# Designing a minibinder against Brachyspira methylated-DNA--protein-cysteine methyltransferase

The target is methylated-DNA--protein-cysteine methyltransferase from Brachyspira, or possibly one domain of it.

Target sequence: MNIIRINENIKNEKAYLYKSPIGKLFLYADISNKYLTCLDFNGDKESTKKIIKDEIDNPNIIKKAKKELDEYFTGKRKIFNIDLALCGTDFQYLVWLETSKIPFGKVLTYSDIAKKVSNRNGSIARAIGLAEGKNPISIIIPCHRVIGKNSKLTGYGGGIEKKEYLLKHEGFNIDNLKIIKN

Starting binder: SEVFQRLLHEDPDLIQAVLEQAEDKGISLTEAQLIQILRERTEGMEEEARFRAMTEILFDMMEWLDSQ

In silico complex, binder last:
Amino acid sequence: MNIIRINENIKNEKAYLYKSPIGKLFLYADISNKYLTCLDFNGDKESTKKIIKDEIDNPNIIKKAKKELDEYFTGKRKIFNIDLALCGTDFQYLVWLETSKIPFGKVLTYSDIAKKVSNRNGSIARAIGLAEGKNPISIIIPCHRVIGKNSKLTGYGGGIEKKEYLLKHEGFNIDNLKIIKN
Amino acid sequence: SEVFQRLLHEDPDLIQAVLEQAEDKGISLTEAQLIQILRERTEGMEEEARFRAMTEILFDMMEWLDSQ
Repeated sequence: MNIIRINENIKNEKAYLYKSPIGKLFLYADISNKYLTCLDFNGDKESTKKIIKDEIDNPNIIKKAKKELDEYFTGKRKIFNIDLALCGTDFQYLVWLETSKIPFGKVLTYSDIAKKVSNRNGSIARAIGLAEGKNPISIIIPCHRVIGKNSKLTGYGGGIEKKEYLLKHEGFNIDNLKIIKN
Repeated sequence: SEVFQRLLHEDPDLIQAVLEQAEDKGISLTEAQLIQILRERTEGMEEEARFRAMTEILFDMMEWLDSQ
């Protein structure tokens, strides 16, 4: 999976609909159709001009992403192989890169990410959480695998119930929004 | 100055985190005050060095606020 950083506005004009066990997901590609640029829950980016609901007009990057999401949700895929193009600040990009390394079935805390990004401890965990909330490519950049202290599921851009679903899908037991060990 | 304004607005998550941590600690700090601190502490630096220094100052402020 190649992840590139871009500094230009990608426009993100076409939202490709994907129906999933956690509801509608909206996929966006770059203008060259080489990179996935967004996966979100609302399909309401200001740049969005239309929602593509059928699969006939899907570019190859979108078809590949949908196939890999199907395999993920059916338990057949643990590692995505989708080329990503990310637009964000230096801090956001570092956070998303470290988040992208968290394996299926593993979690890190916001403080763990803080240490990796800045060699600082939990003092900057709030900044990490703000950057994770702006994750442009949900699921594939697995911010659902980043949790609060005491194993608490704190927040998630698509709603905490989706974070709970994804973590349970990945093999975690969760009670009262907290990961518990068997 | 336009370059400086661009640098200050490129890291909103760090600025917001500092302001929120100050509020949680009951410390009076406005966005304008924070921007002035960054401007003064990085005066005379080249653009890329200035941006990196502002990031490190914001991290240092979060650590200081956490210790209060």

All structures and binding effects here are computed predictions, so experiments might show something different.

## Step 1: Met62Phe

Met62, in the binder's third helix, rests against the target's Ile124 and Ala127. What does Met62Phe do?

Prediction: The design ranks far worse, and the starting binder remains the running best. No reliable bound arrangement emerges, so the new contacts are unknown. A flexible methionine may fit this hydrophobic spot in a way that a rigid, wider ring cannot.

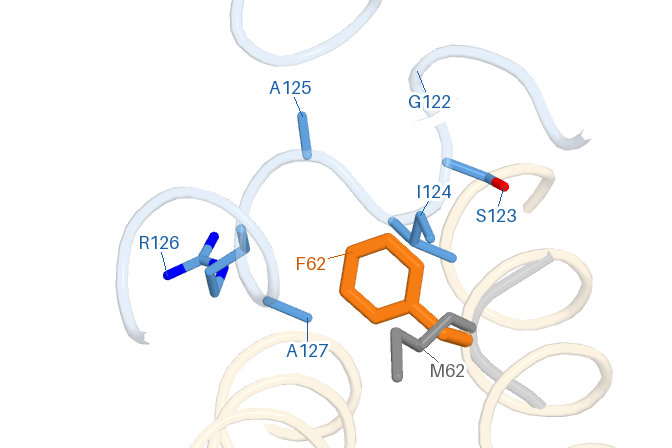
Met62Phe laid onto the earlier pose, with the old side chain gray, the new one orange and target residues, including Ile124 and Ala127, blue. Here and below, any dashes link polar atoms that lie close in one sampled model; the discussion ignores those that don't recur across predictions.

## Step 2: Gln21Met

Gln21, in the binder's first helix, only grazes the target's Ser123 and Arg126. How does Gln21Met fare?

Prediction: Predicted affinity increases, and this becomes the running best. Met21 lies against Arg126, while the binder's Glu63 loses its packing against target Arg120 but keeps the salt bridge. Arginine has a hydrocarbon stem beneath its charged tip, which methionine probably suits better than a polar amide does.

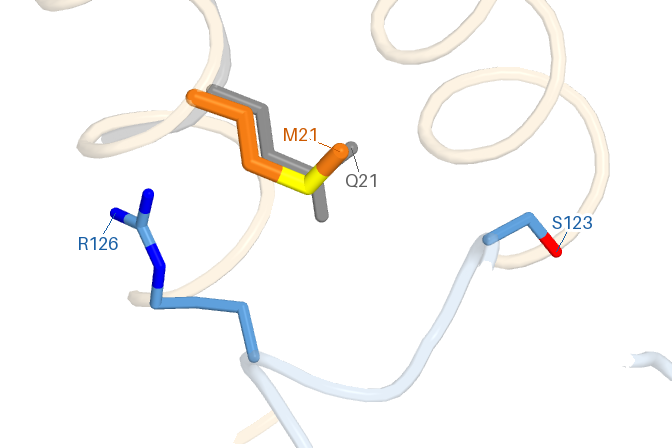
Gln21Met beside the target's Ser123 and Arg126.

## Step 3: Asp66Gln

Near the end of the binder's third helix, Asp66 touches the target's Ser123. What follows when Asp66Gln removes its charge and lengthens it?

Prediction: The ranking is about the same, so the running best keeps Asp66. Gln66 also touches Ser123, which suggests that this contact does not depend on a negative charge.

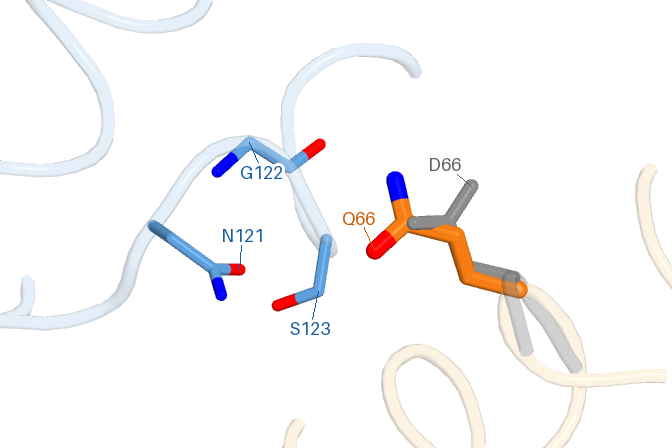
Asp66Gln with the target's Asn121, Gly122 and Ser123.

## Step 4: Glu20Thr

Glu20, in the binder's first helix, forms a salt bridge with the target's Arg126. What is the effect of Glu20Thr?

Prediction: Predicted affinity decreases sharply, and Glu20 stays. Thr20 still touches Arg126, but a short, neutral side chain cannot form the salt bridge. The charge pairing therefore seems to be what matters at this position.

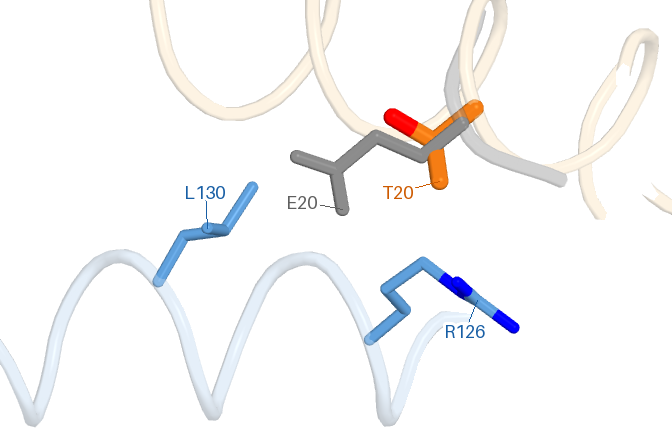
Glu20Thr near the target's Arg126 and Leu130.

## Step 5: Glu56Arg

The binder's Glu56, in the third helix, makes a salt bridge to the target's Arg120. What happens when Glu56Arg reverses its charge?

Prediction: The variant ranks far worse and is dropped. Arg56 has only marginal contact with Arg120, and the binder's Phe59 loses touch with target Ser118. Trading an attractive pair for like charges is the likely cause.

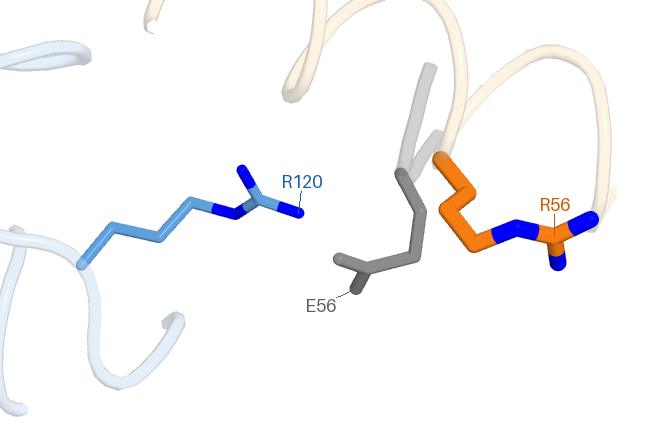
Glu56Arg and the target's Arg120.

## Step 6: Phe59Arg

Phe59, in the binder's third helix, nestles among the target's Phe91, Ser118, Arg120 and Ile124. How does Phe59Arg compare with the running best?

Prediction: It ranks far worse, so Phe59 is retained. The binder cannot be placed on the target with confidence. Plausibly, arginine gives up the ring's hydrophobic fit while bringing a positive charge toward Arg120.

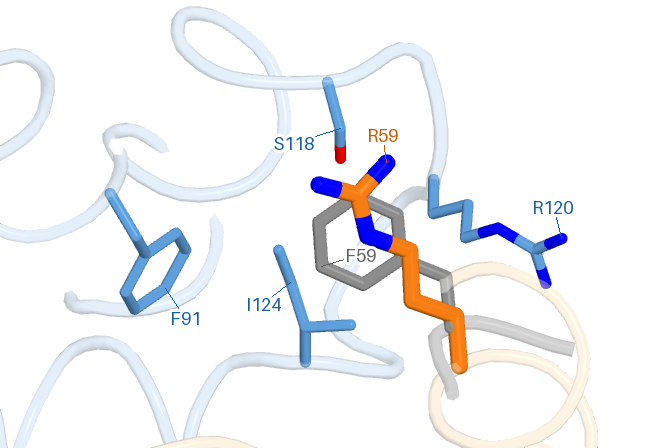
Phe59Arg among the target's Phe91, Ser118, Arg120 and Ile124.

## Step 7: Met21Tyr + Phe59Leu + Met62Gly + Asp66Tyr

The binder's Met21 touches target Arg126, and its Asp66 touches target Ser123. Its Phe59 and Met62 together cover the target patch around Phe91, Ile124 and Ala127. What comes of Met21Tyr + Phe59Leu + Met62Gly + Asp66Tyr?

Prediction: There is a large decrease in predicted affinity, and none of the replacements is kept. The modelled complex is too uncertain to read. Leucine and especially glycine would leave less side chain covering the hydrophobic patch, but the bulky tyrosines could also contribute.

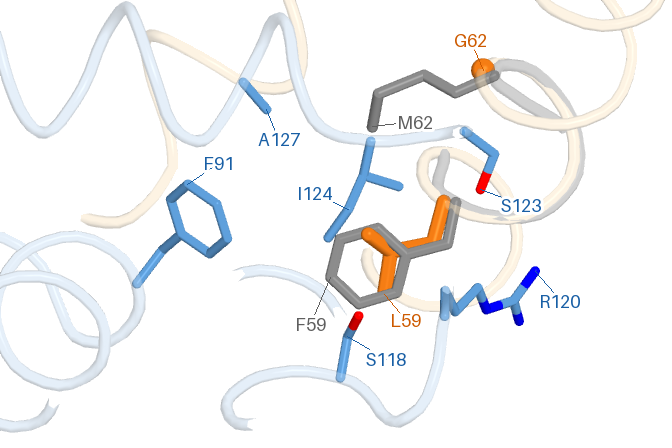
Phe59Leu + Met62Gly laid onto the earlier pose, near the target's Phe91, Arg120, Ile124 and Ala127.

## Step 8: Glu63Leu

Glu63, in the binder's third helix, forms a salt bridge with target Arg120 and touches target Ser123. Where does Glu63Leu leave the design?

Prediction: It ranks far worse, leaving the running best unchanged. No dependable binding geometry is found. Leucine can neither pair with arginine's charge nor hydrogen-bond to serine through its side chain, so it probably suits this polar site poorly.

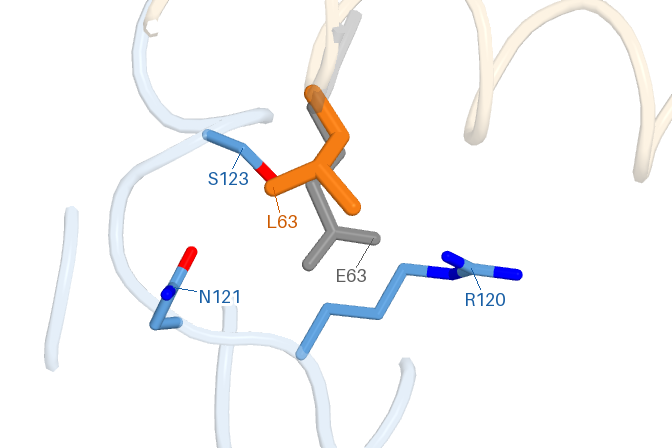
Glu63Leu with the target's Arg120, Asn121 and Ser123.

## Step 9: Glu63Asp

Glu63Asp shortens the same binder side chain, which reaches the target's Arg120 and Ser123, by one carbon. How does the ranking respond?

Prediction: It hardly moves, and Glu63 stays in the running best. Asp63 preserves the salt bridge with Arg120 and hydrogen-bonds to Ser123. Taken with the leucine result, this suggests that the acidic group matters more than its exact reach.

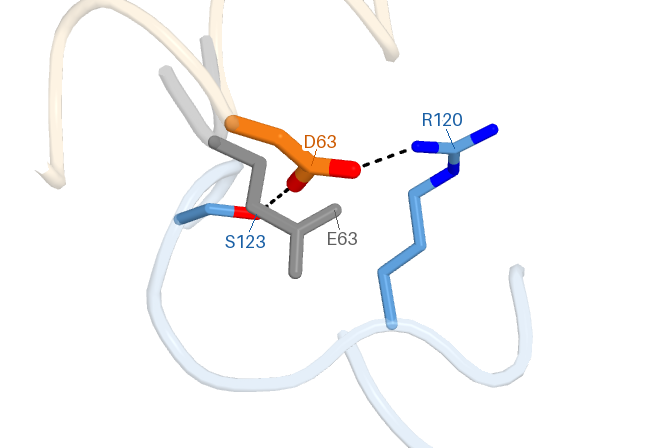
Glu63Asp beside the target's Arg120 and Ser123.

## Step 10: Glu56Trp

Glu56Trp puts a large aromatic group where the binder's Glu56 pairs with the target's Arg120. What is the result?

Prediction: Predicted affinity decreases greatly, and the replacement is discarded. Tryptophan's contacts cannot be assigned because the binder's placement is uncertain. Both arginine and tryptophan remove the acid here, pointing to the lost salt bridge as a shared cause, though their bulk may also count.

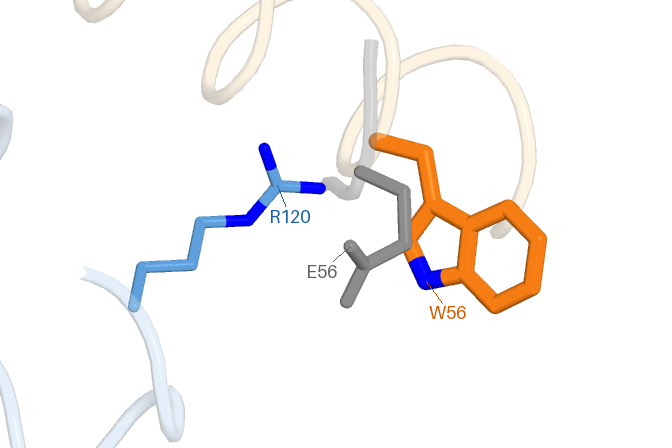
Glu56Trp next to the target's Arg120.

## Step 11: Glu20Tyr + Phe59Gln + Asp60Tyr + Glu63His

The binder's Glu20 pairs with target Arg126, its Asp60 and Glu63 pair with target Arg120, and its Phe59 lies by target Phe91 and Ile124. How does Glu20Tyr + Phe59Gln + Asp60Tyr + Glu63His fare?

Prediction: This combination ranks far worse and is not carried forward. It yields no trustworthy complex. Removing acids from both arginines while making position 59 polar probably undermines charge pairing and hydrophobic contact together, although the individual effects cannot be separated.

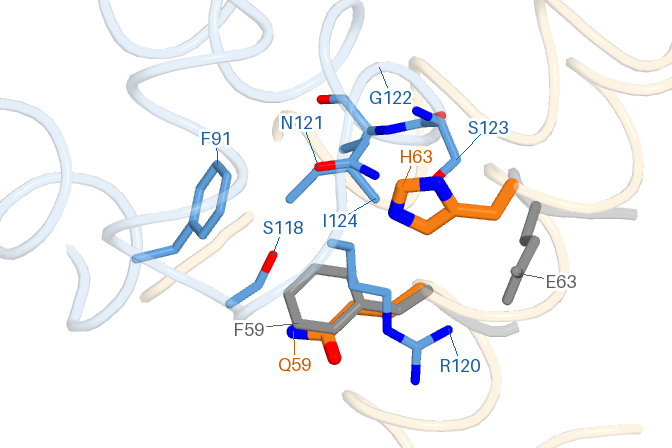
Phe59Gln + Glu63His laid onto the earlier pose, with the target's Phe91, Arg120, Ser123 and Ile124.

## Step 12: Gln16Ser + Ala17Trp + Met21Tyr + Asp60Trp

In the binder, Gln16 touches target Leu130, Ala17 sits against target Arg126 and Ala127, Met21 meets Arg126, and Asp60 pairs with target Arg120. What does Gln16Ser + Ala17Trp + Met21Tyr + Asp60Trp do?

Prediction: Predicted affinity decreases steeply, and the running best stands. How this variant would sit on the target is unresolved. Tryptophan may be too large for the space Ala17 occupies, but that replacement is not tested alone.

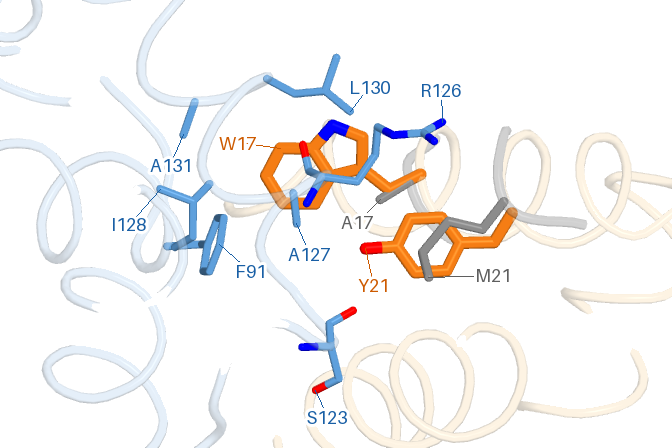
Ala17Trp + Met21Tyr laid onto the earlier pose, near the target's Ser123, Arg126, Ala127 and Leu130.

## Step 13: Pro12Glu

Pro12, in the binder's first helix, lies against the target's Thr89. What follows from Pro12Glu?

Prediction: The design ranks far better and becomes the running best. Glu12 hydrogen-bonds to target Gln92 and forms a salt bridge with target Lys134. Elsewhere, the binder's Glu10 gains a hydrogen bond to the backbone of target Asp90, while its Phe59 loses contact with target Ser118. The gain probably comes from these new polar links, since proline's side chain offers neither charge nor hydrogen bonding.

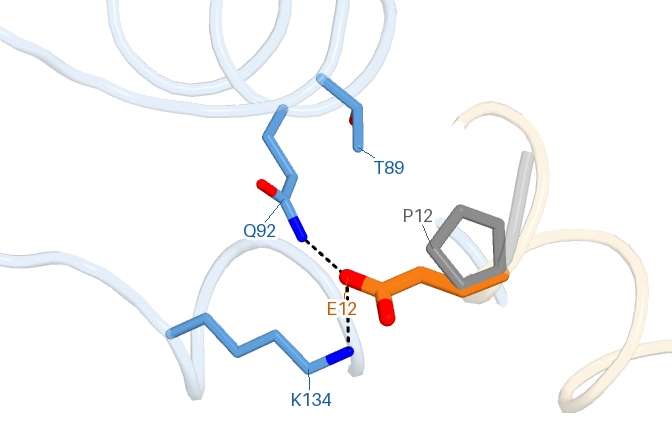
Pro12Glu with the target's Thr89, Gln92 and Lys134.

## Step 14: Asp11His + Leu14Pro + Gln16Met + Asp66Glu

The binder's Asp11 has no consistent target partner, while its Leu14, Gln16 and Asp66 touch the target's Phe91, Leu130 and Ser123, respectively. What comes of Asp11His + Leu14Pro + Gln16Met + Asp66Glu?

Prediction: Predicted affinity increases, and all four replacements enter the running best. Pro14 keeps the contact with Phe91 and Met16 the one with Leu130, whereas His11 and Glu66 make no lasting target contact. The binder's Phe51 now rests against target Asp90. Methionine may suit the hydrophobic Leu130 better than glutamine does, but no single replacement can be credited.

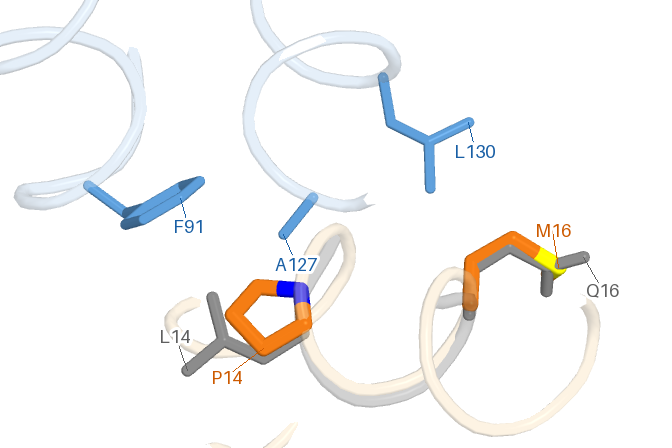
Leu14Pro + Gln16Met near the target's Phe91, Ala127 and Leu130.

## Step 15: Asp60Asn

Asp60, in the binder's third helix, forms a salt bridge with the target's Arg120. What happens when Asp60Asn substitutes a neutral amide of similar size?

Prediction: Predicted affinity is essentially unchanged, and the running best keeps Asp60. Asn60 hydrogen-bonds to Arg120. That may be enough because the binder's Glu56 and Glu63 still supply negative charge to the same arginine.

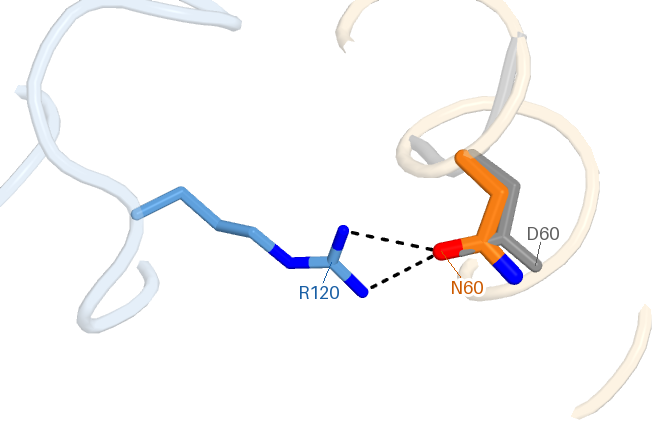
Asp60Asn and the target's Arg120.

## Step 16: Ala17Val + Phe51Val + Phe59Glu + Asp60Ser

In the binder, Ala17 meets target Arg126 and Ala127, Phe51 meets target Asp90, Phe59 covers the target's Phe91 and Ile124 patch, and Asp60 pairs with target Arg120. How does Ala17Val + Phe51Val + Phe59Glu + Asp60Ser rank?

Prediction: It ranks far worse and is set aside, with no credible bound structure to inspect. A glutamate on the hydrophobic patch could be costly even with Arg120 nearby, though the other replacements may share the blame.

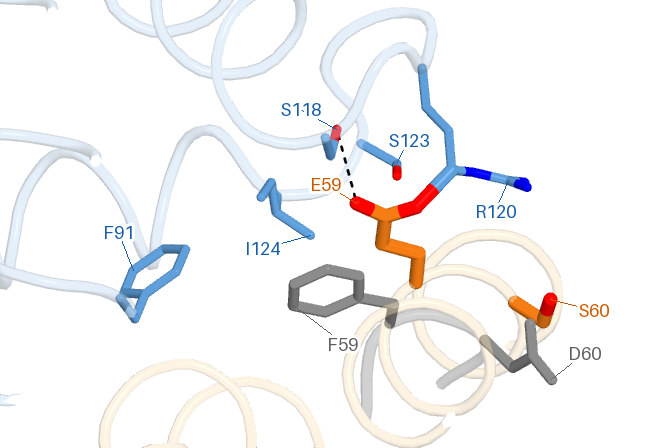
Phe59Glu + Asp60Ser with the target's Phe91, Ser118, Arg120, Ser123 and Ile124.

## Step 17: Phe59Arg

In the current running best, the binder's Phe59 contacts the target's Phe91, Ser118, Arg120 and Ile124. What does Phe59Arg do in this background?

Prediction: Predicted affinity again decreases sharply, and Phe59 stays. This time the contacts can be read: Arg59 lies against Arg120, bringing positive charges close together, and the ring's other contacts are gone. The binder's Met62 also loses touch with target Ala127. This supports repulsion and lost hydrophobic contact as the explanation.

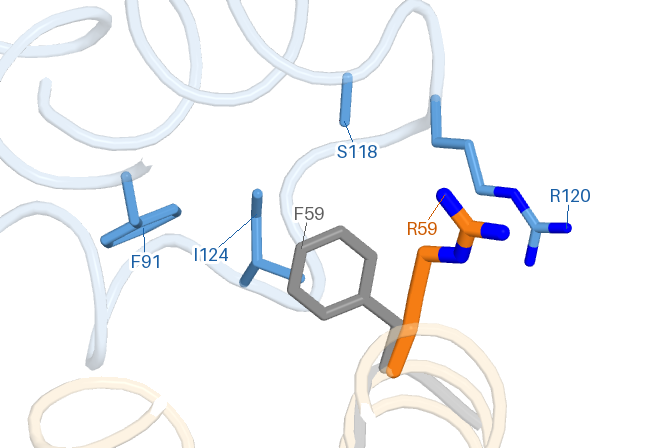
Phe59Arg beside the target's Phe91, Ser118, Arg120 and Ile124.

## Step 18: Glu10Phe

Glu10, in the binder's first helix, touches target Thr89 and hydrogen-bonds to the backbone of target Asp90, while sitting near that residue's negative charge. What is the effect of Glu10Phe?

Prediction: The variant ranks worse, so Glu10 is kept. Phe10 only brushes Thr89, and the backbone hydrogen bond is gone. Glutamate's contacts apparently outweigh the cost of the neighboring like charge.

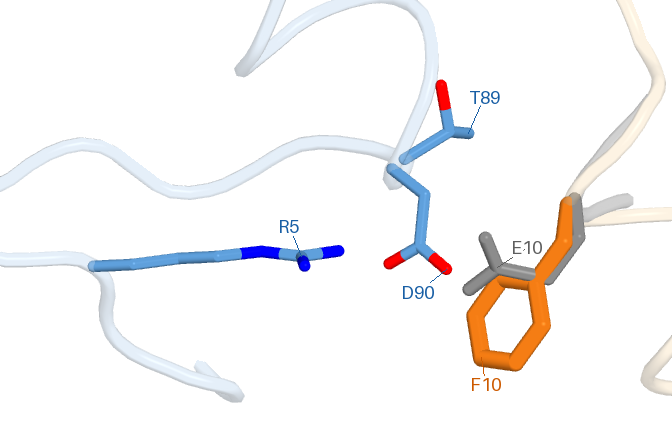
Glu10Phe near the target's Arg5, Thr89 and Asp90.

## The overall best design

The best design is the one from step 14, which ranks far better than the start and has a confidently predicted interface. It carries Asp11His + Pro12Glu + Leu14Pro + Gln16Met + Gln21Met + Asp66Glu.

Final binder: SEVFQRLLHEHEDPIMAVLEMAEDKGISLTEAQLIQILRERTEGMEEEARFRAMTEILFDMMEWLESQ

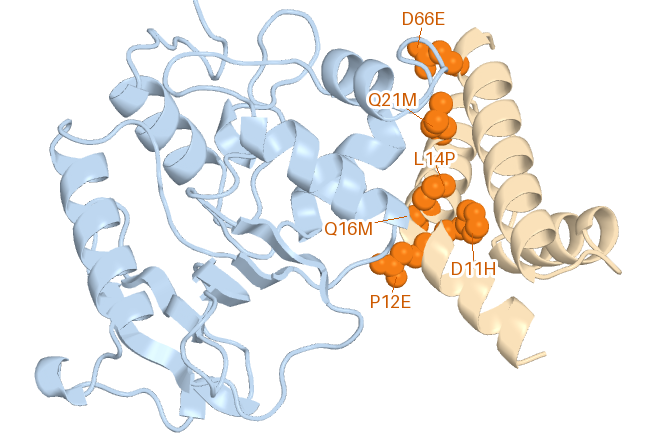
The whole final complex, with the target pale blue, the binder pale orange and the side chains that differ from the start as orange spheres.

## What this target wants from a binder

The predictions favor a hydrophobic center flanked by acids that meet the target's positive charges, all presented by the binder's first and third helices. At the center, the binder's aromatic Phe59 and flexible Met62 cover the target's Phe91, Ile124 and Ala127. Binder Pro14, Met16 and the small Ala17 extend that surface, although none is tested alone, and methionine is favored over glutamine at position 21, against target Arg126.

Around target Arg120, the predictions favor glutamate at binder position 56 and either acid at 63, while 60 tolerates a hydrogen-bonding amide. Target Arg126 calls for the binder's Glu20, accompanied by the untested Asp24. Toward the target's Gln92 and Lys134, glutamate is strongly favored at binder position 12, beside the untested Asp13, and Glu10 is favored for reaching the backbone of target Asp90. Binder position 66 appears more permissive.

The changes to avoid, according to the predictions, are arginine at binder position 56 or 59, a bulky ring at 10, 56 or 62, and loss of the acid at 20, 56 or 63.